# Reading a nanobody interface, mutation by mutation

The starting design is a nanobody that sits against a largely helical face of a DUF4254 domain-containing protein from Nocardia. All structures here are modeled, so read every effect on binding as a prediction rather than a measurement.

Target sequence: MTAWSSPGRGEDLAWPGQDGLLAAIRGQHIGPHPIAGWAHELGILHTRLLDHPAGHETRSRRARVIQAIDRWLQPRLPSPHRAARAYPETGGVLVDRIAATQVRAWWLLMTYPADDTRVHGAWDQLAVLVDAYNDLVTGLDRRTYRLPTTPTLLASA

Starting nanobody: EVQLVESGGGLVQPGGSLRLSCAASGFDFEYTSMSWVRQAPGKGLEWVATISLDSDFKDYVDSVQGRFTISRDNAKKSLYLQMNSLRAEDTAVYYCARTVMGFFFGGLDGLKRGQGTLVTVSS

The predicted pose of the binder on its target:
């Protein structure tokens, strides 16, 4: 594991803030953070998959982006405390779920009235995932969470 | 301020080739997916091609697949479109743009794009 430079330096942290992440997924306000760039691409890929669900290349690229996030994070995460709680999915998978949910929420808003229960439900789900993102980022920084061990890059898909 | 400047258009005969360029500034180009869109006379905007930030993924509208190649140079903050085997129906103003969430279902109205470069394919 490569050294992670972090404690007390949020500016070098491995993760964008929630607003930056969500803006990146939309294709707006993308900063120089690699996760923001990958989140942006996941937003595009999920948009494409709504329009063309049988896109083999699109799904393959999505898997590679998830893997790229996890590969980038792994050497940059602080060593968890022995009592750290296990988070049930990798960081790349969580970012992917946020991207998928934001795309779906926006598509529903464009398709139905804003007060439709499907629109409300999608945006509620997004809020839950964003809260989970914030909790995970904080917990990783404080070493109170651990992420699942990332399989080899060739096994991720 | 985001700026996108397209160039390389012109008049060509059917079957000819052109290479379009786009110079980008005012945003983190190397972290941004980029697209070409076009507007034929009297028509709406049509998506043409998209390239990922690292060039690992490229996608094209069916009508140009196999004839057009999108590419980028992140060091020069530049986007390119190589257009081969041009046809009359490729006549349009071509724009480069940052790819956004609604590209494929939300319409292209309000898309931030450059001034465009005219490609005319005529005998």
């Amino acid at each position: 594991m490569t050294a992670w430079s972090s404690p007390g330096r949020g500016e070098d942290l491995a993760w964008p803030g929630q607003d930056g992440l969500l803006a990146a997924i939309r294709g707006q306000h993308i900063g120089p953070h690699p996760i923001a760039g990958w989140a942006h691409e996941l937003g595009i890929l999920h948009t494409r998959l709504l329009d063309h669900p049988a896109g083999h290349e699109t799904r393959s690229r999505r898997a590679r982006v998830i893997q790229a996030i996890d590969r980038w994070l792994q050497p940059r995460l602080p060593s968890p405390h022995r009592a750290a709680r296990a988070y049930p999915e990798t960081g790349g998978v969580l970012v992917d779920r946020i991207a998928a949910t934001q795309v779906r929420a926006w598509w529903l808003l464009m398709t139905y009235p804003a007060d439709d229960t499907r629109v409300h439900g999608a945006w509620d789900q997004l809020a839950v995932l964003v809260d989970a993102y914030n909790d995970l980022v904080t917990g990783l920084d404080r070493r109170t969470y651990r992420l699942p061990t990332t399989p080899t890059l060739l096994a991720s898909a | 301020e985001v700026q996108l400047v397209e160039s390389g258009g012109g008049l060509v005969q059917p079957g000819g080739s052109l290479r379009l360029s786009c110079a980008a500034s005012g945003f983190d180009f190397e972290y941004t997916s980029m697209s070409w869109v076009r507007q034929a006379p009297g028509k709406g905007l049509e998506w043409v091609a998209t390239i990922s930030l690292d060039s690992d993924f490229k996608d094209y509208v069916d009508s140009v697949q196999g004839r057009f190649t999108i590419s980028r140079d992140n060091a020069k903050k530049s986007l390119y479109l190589q257009m081969n085997s041009l046809r009359a129906e490729d006549t349009a103003v071509y724009y480069c743009a940052r790819t956004v969430m609604g590209f494929f279902f939300g319409g292209l109205d309000g898309l931030k794009r450059g001034q465009g470069t005219l490609v005319t394919v005529s005998s």

Numbering is sequential along each chain, with no antibody scheme. Of the nanobody's binding loops, CDR1 lies along the target from Ile30 to His40. CDR2 meets a charged area around target Arg61, while CDR3 covers target Ile44, Thr47 and Arg48 and reaches Trp106. The binder's framework also meets Arg48, through Trp47 and Asp59.

Each candidate is made from, and compared with, the incumbent: the best design so far.

## 1. Asp28→Thr

What happens when Asp28 in CDR1 becomes threonine? The candidate ranks about level with the incumbent, which stays. Both residues rest against target Pro32, and threonine adds a hydrogen bond to the backbone of target Ile30. An extra bond need not help, since polar groups give up water to form it.

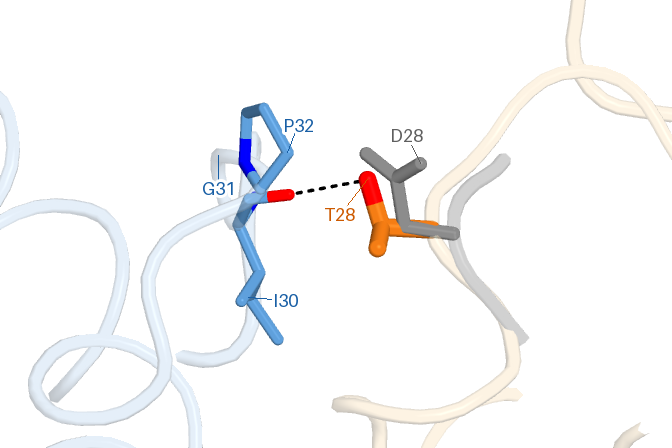
Asp28→Thr is shown with target Ile30, Gly31 and Pro32, with the old side chain gray, the new one orange and target residues blue. Each close-up shows one of several predicted models, with close polar atoms joined by dashes; the discussion ignores those that don't recur across predictions.

## 2. Phe57→Glu

How does glutamate fare in place of Phe57 in CDR2? It is predicted to be severely damaging. The ring lies against target Leu45, Glu57, Thr58 and Arg61, whereas the mutant has no reliable placement. Losing a broad nonpolar surface and bringing charge near the target's own Glu57 could both contribute.

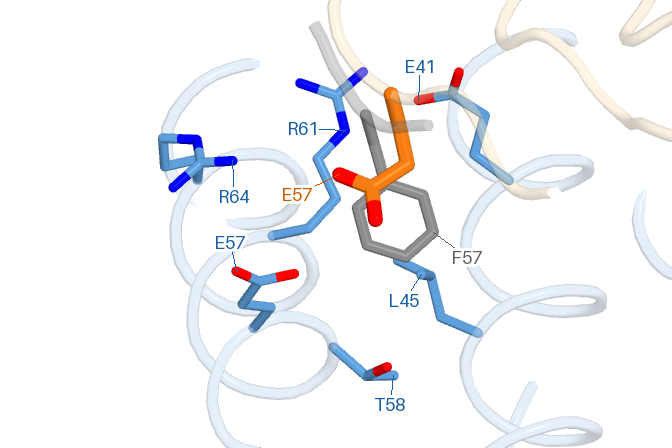
Phe57→Glu is shown among target Leu45, Glu57, Thr58 and Arg61.

## 3. Phe104→Asp

What follows if Phe104 in CDR3 becomes aspartate? This candidate is expected to be a much weaker binder. Phenylalanine covers target Thr47 and Arg48, and without it the binding arrangement is uncertain. Although aspartate could pair with arginine, this patch seems to prefer a ring lying across it.

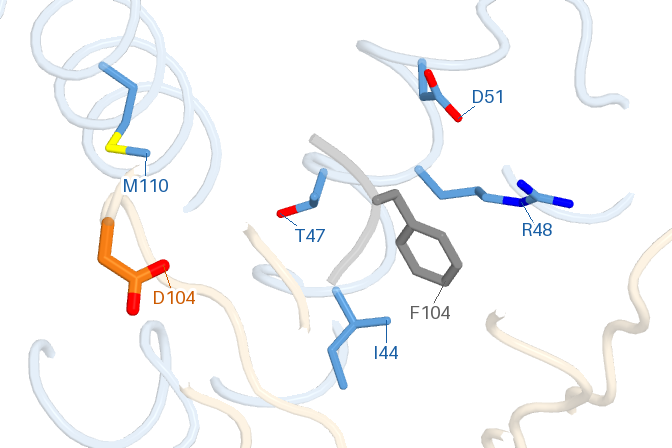
Phe104→Asp is laid onto the earlier pose, near target Ile44, Thr47, Arg48 and Asp51.

## 4. Phe105→Leu

And if its neighbor Phe105 becomes leucine? The mutation is predicted to be tolerated, with no clear gain, and is not kept. Phenylalanine touches target Thr47, Leu50, Val103, Trp106 and Trp107, while leucine retains only Thr47 and Trp107. A smaller hydrophobic group apparently suffices.

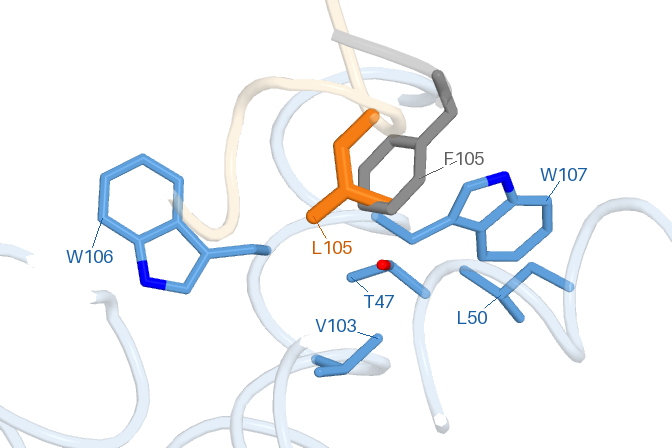
Phe105→Leu appears with target Thr47, Leu50, Val103, Trp106 and Trp107.

## 5. Asp54→Glu

What does lengthening Asp54 in CDR2 to glutamate do? The candidate ranks far lower. Aspartate forms a salt bridge with target Arg61 while sitting near the like-charged target Glu41, and the mutant cannot be placed with confidence. Since the charge is unchanged, the longer reach is the likely problem.

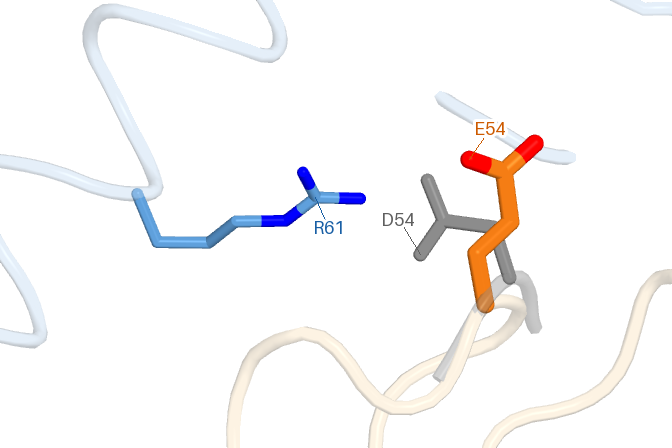
Asp54→Glu is drawn beside target Arg61.

## 6. Gly106→Pro

How does CDR3 respond to proline at Gly106? The change is computed to be strongly unfavorable. Glycine has no lasting contact with the target, yet the mutant yields no dependable complex. Proline restricts the backbone and may prevent the loop shape that presents the neighboring side chains.

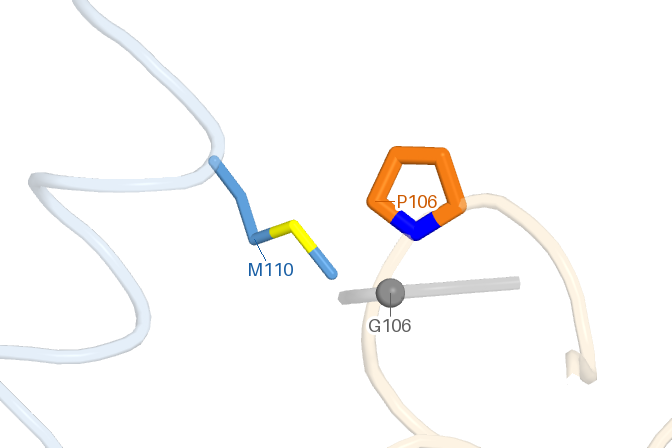
Gly106→Pro is shown with target Met110.

## 7. Asp28→Leu and Gly102→Tyr

What comes of pairing leucine at Asp28 in CDR1 with tyrosine at Gly102 in CDR3? The candidate is predicted to bind much more weakly. In the incumbent, Asp28 touches target Pro32 and Gly102 has no consistent partner. The mutant's position is unresolved. Tyrosine might crowd its loop, but neither mutation can be blamed alone.

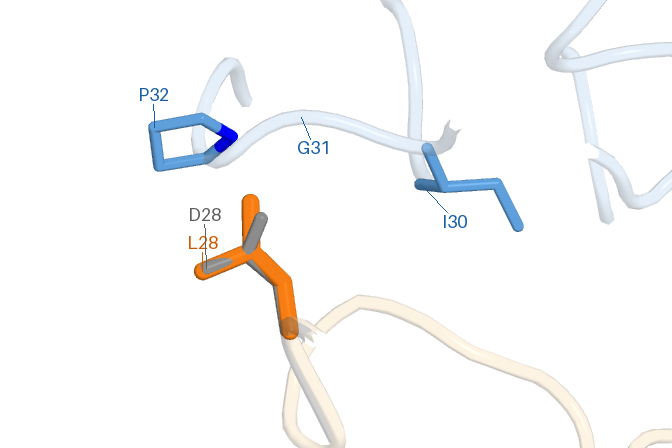
Asp28→Leu is overlaid on the earlier pose, with target Ile30, Gly31 and Pro32.

## 8. Ser33→Gly

What is the effect of trimming Ser33 in CDR1 to glycine? A far weaker binder is expected. Serine rests against target His40 and makes a backbone hydrogen bond to it, but the mutant finds no convincing fit. Glycine could still make that bond, so added flexibility may be what unsettles the loop.

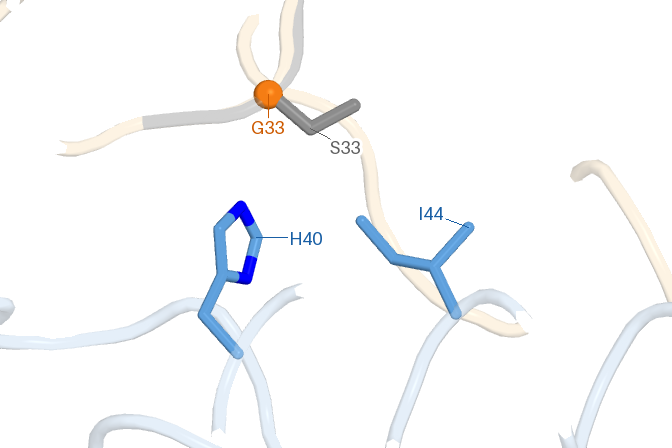
Ser33→Gly is placed on the earlier pose, beside target His40 and Ile44.

## 9. Arg98→Val

What if Arg98, at the base of CDR3, becomes valine? The candidate is predicted to bind more tightly and becomes the incumbent. Arginine has no steady target partner, and valine only grazes target Gly27. Nearby, binder Thr99 gains a backbone hydrogen bond to target His40, while binder Ser33 loses its packing against that histidine. The benefit is probably indirect, with the branched valine adjusting how the loop sits.

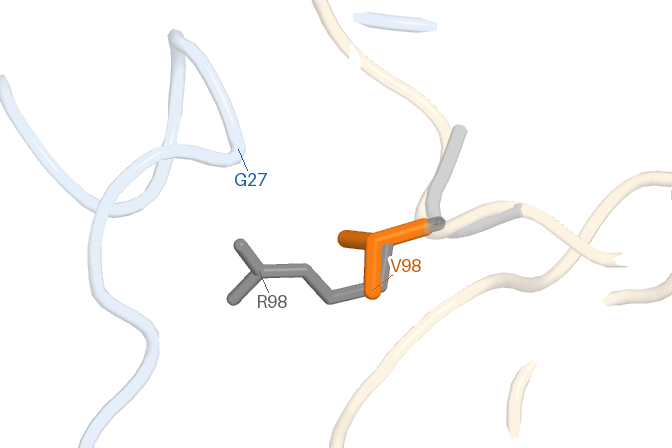
Arg98→Val appears with target Gly27.

## 10. Asp56→Glu

How does glutamate compare with Asp56 in CDR2? It ranks higher and is carried forward alongside Val98. Aspartate forms salt bridges with target Arg61 and Arg64, whereas glutamate only brushes them, so the contacts do not explain the gain. The same substitution is predicted to be damaging at position 54, a reminder to judge each site separately.

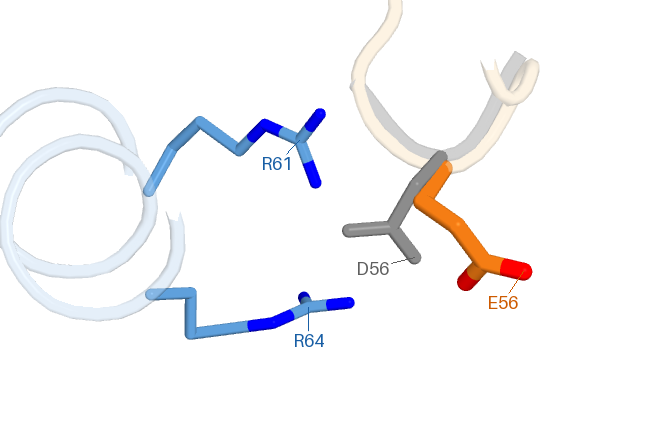
Asp56→Glu is shown with target Arg61 and Arg64.

## 11. Ser55→Gly

What happens when Ser55, in the same loop, becomes glycine? Predicted binding is essentially unchanged, and the incumbent keeps serine. Neither residue engages the target steadily, which suggests that this side chain matters little to the interface.

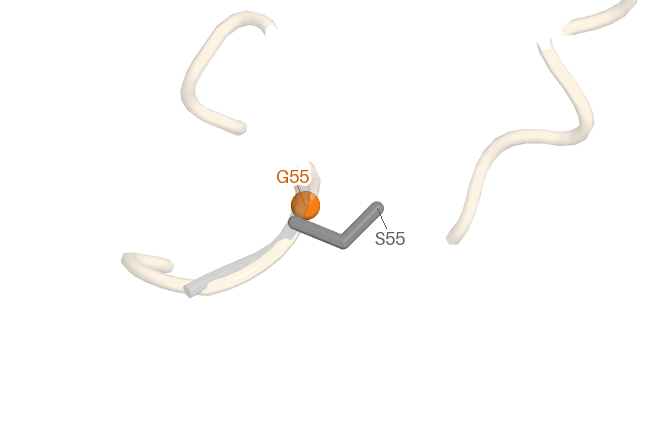
Ser55→Gly is shown with no target residue close enough to draw.

## 12. Phe104→Gln

Where does glutamine at Phe104 leave the design? It ranks far below the incumbent. The CDR3 ring that covers target Thr47 and Arg48 is gone, and no trustworthy pose emerges. Because neutral glutamine fares poorly just as aspartate does, loss of the ring is a better explanation than charge alone.

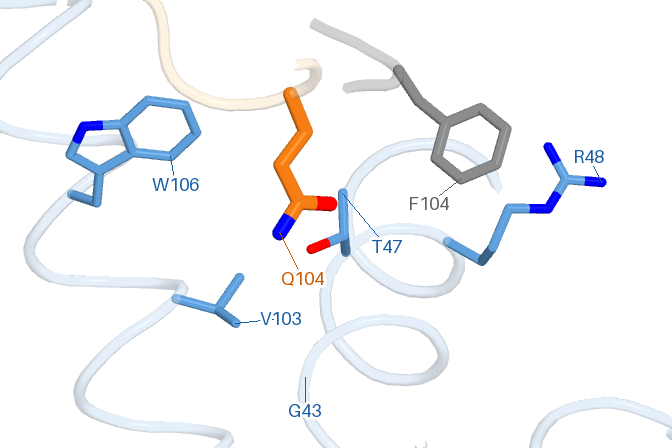
Phe104→Gln is laid onto the earlier pose, with target Thr47, Arg48, Val103 and Trp106.

## 13. Phe103→Met and Gly107→Thr

What do methionine at Phe103 and threonine at Gly107 do together in CDR3? The pair is computed to be favorable, and both join Val98 and Glu56 in the incumbent. Neither position holds a target contact before or after, but binder Phe104 now also reaches target Ile44. The loop may present that ring better, though the credit cannot be divided between the mutations.

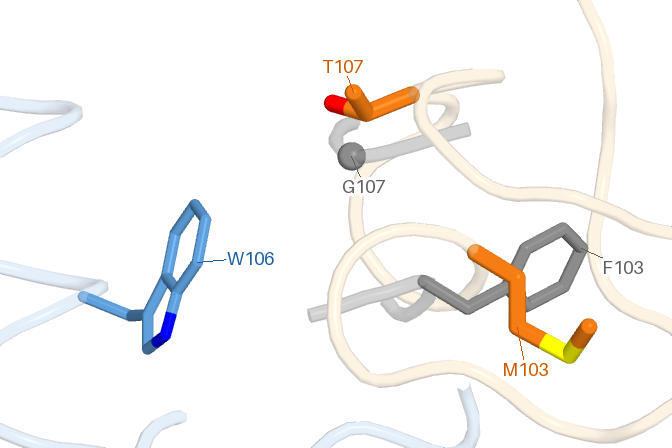
Phe103→Met and Gly107→Thr are drawn with target Trp106.

## 14. Tyr31→Ser

How does serine perform in place of Tyr31 in CDR1? The mutation is predicted to be highly damaging. Tyrosine lies against target Pro32, His33 and Pro34, whereas serine keeps no regular contact and the nanobody adopts a different pose. Aromatic rings stack well on prolines, and serine is probably too small to substitute.

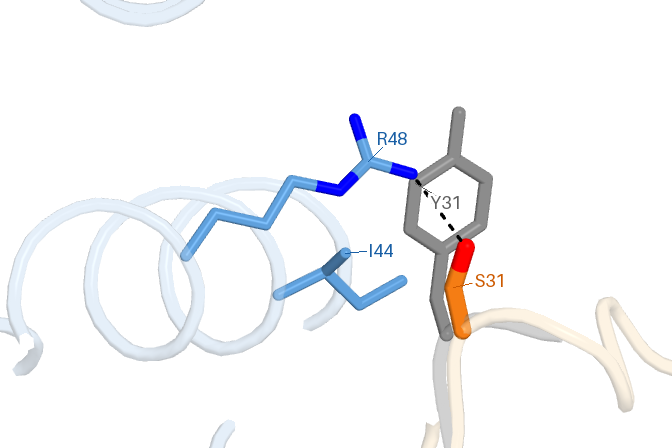
Tyr31→Ser is shown with target Ile44 and Arg48, with the old binder laid onto the new pose.

## 15. Tyr31→Ile

What about isoleucine at the same position? Much weaker binding is predicted. With the tyrosine gone from target Pro32, His33 and Pro34, the nanobody has no well-defined placement. Hydrophobic bulk alone seems insufficient for this patch.

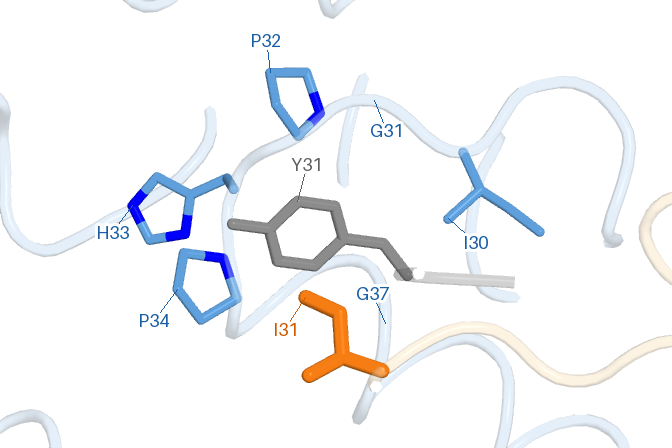
Tyr31→Ile appears with target Pro32, His33, Pro34 and Gly37.

## 16. Asp28→Leu and Phe104→Gly

What results from leucine at Asp28 in CDR1 with glycine at Phe104 in CDR3? The combination is computed to be very unfavorable. Asp28 meets target Pro32 and Phe104 spans target Ile44, Thr47 and Arg48, but the mutant cannot be reliably positioned. Ring loss would fit the other results at 104, although Leu28 is never tested alone and may contribute.

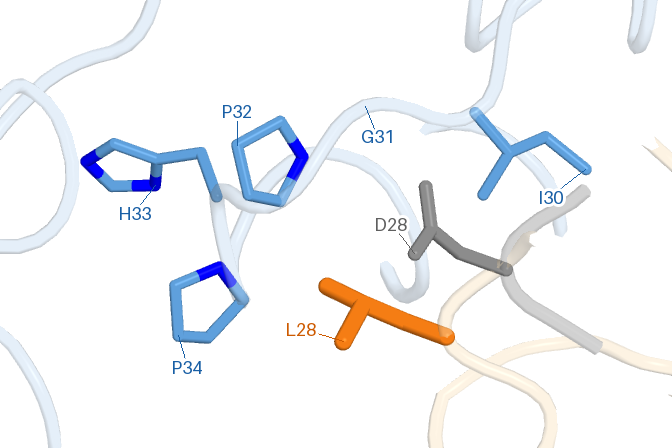
Asp28→Leu is shown beside the target stretch from Ile30 to Pro34.

## 17. Tyr31→Phe

What changes when Tyr31 becomes phenylalanine? The candidate is expected to be a far weaker binder. The ring no longer holds against target Pro32, His33 and Pro34, and the pose shifts. Binder Ser33 loses its backbone hydrogen bond to target His40, and binder Leu53 leaves target Gly37. Taken with serine and isoleucine, this suggests that both ring and hydroxyl matter, though the contacts reveal no specific role for the hydroxyl.

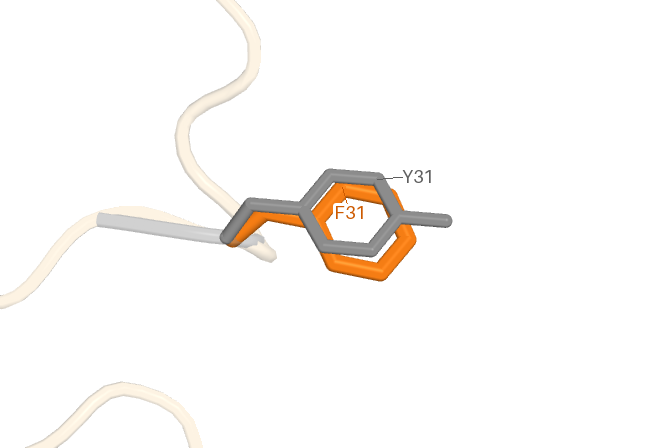
Tyr31→Phe is shown with the old binder laid onto the new pose and no target residue near enough to draw.

## 18. Ser33→Asn and Glu56→Ile

How does the design respond to asparagine at Ser33 in CDR1 plus isoleucine at Glu56 in CDR2? It ranks much lower, so the incumbent stays. The nanobody sits differently, with Asn33 hydrogen bonding to the backbone of target Met110 in place of serine's bond to His40. Ile56 loses glutamate's light touch on target Arg61 and Arg64. Disturbing position 33 is a plausible cause, but the two effects are not separated.

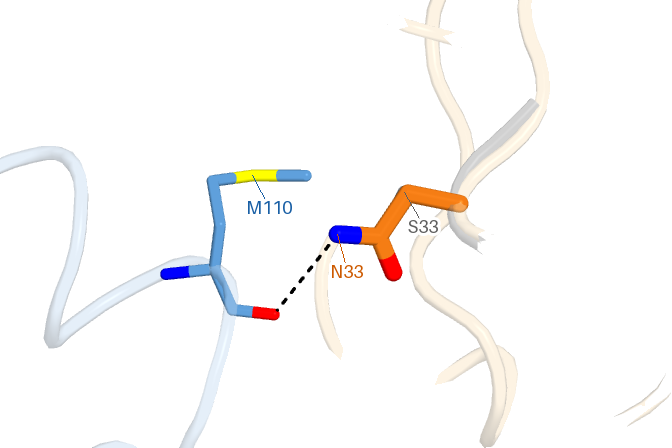
Ser33→Asn is drawn with target Met110, with the old binder superimposed on the new pose.

## What this target wants

The best design is candidate 13, which carries Asp56→Glu, Arg98→Val, Phe103→Met and Gly107→Thr and is predicted to bind far more tightly than the start.

Final nanobody: EVQLVESGGGLVQPGGSLRLSCAASGFDFEYTSMSWVRQAPGKGLEWVATISLDSEFKDYVDSVQGRFTISRDNAKKSLYLQMNSLRAEDTAVYYCAVTVMGMFFGTLDGLKRGQGTLVTVSS

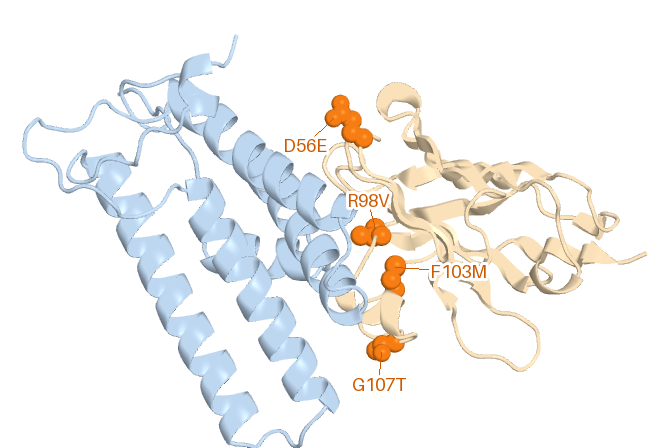
The final complex is shown with the target pale blue, the binder pale orange and the side chains that differ from the start as orange spheres.

The predictions favor an interface carried by an aromatic side chain in each loop. Binder position 31 wants tyrosine against target Pro32, His33 and Pro34. Phe57 suits the patch around target Leu45 and Arg61, and Phe104 suits target Ile44, Thr47 and Arg48. Binder position 105 is less demanding, accepting either phenylalanine or leucine.

Polar contacts surround these rings in the confidently modeled final complex. The short Asp54 pairs with target Arg61, and Ser33 and Thr99 make backbone hydrogen bonds to target His40. Binder Trp47 and Asp59 engage target Arg48, and Met101 lies against target Arg26, Val103 and Trp106, though no candidate tests those framework residues or the methionine. At the margins, the predictions favor Val98, Glu56 and the combination of Met103 with Thr107, despite their having little or no direct contact.

The predictions argue against replacing Phe57 or Phe104 with polar side chains, exchanging Tyr31 even for phenylalanine, lengthening Asp54, reducing Ser33 to glycine or putting proline at binder position 106. They favor keeping the central contacts intact while adjusting the loop residues around them.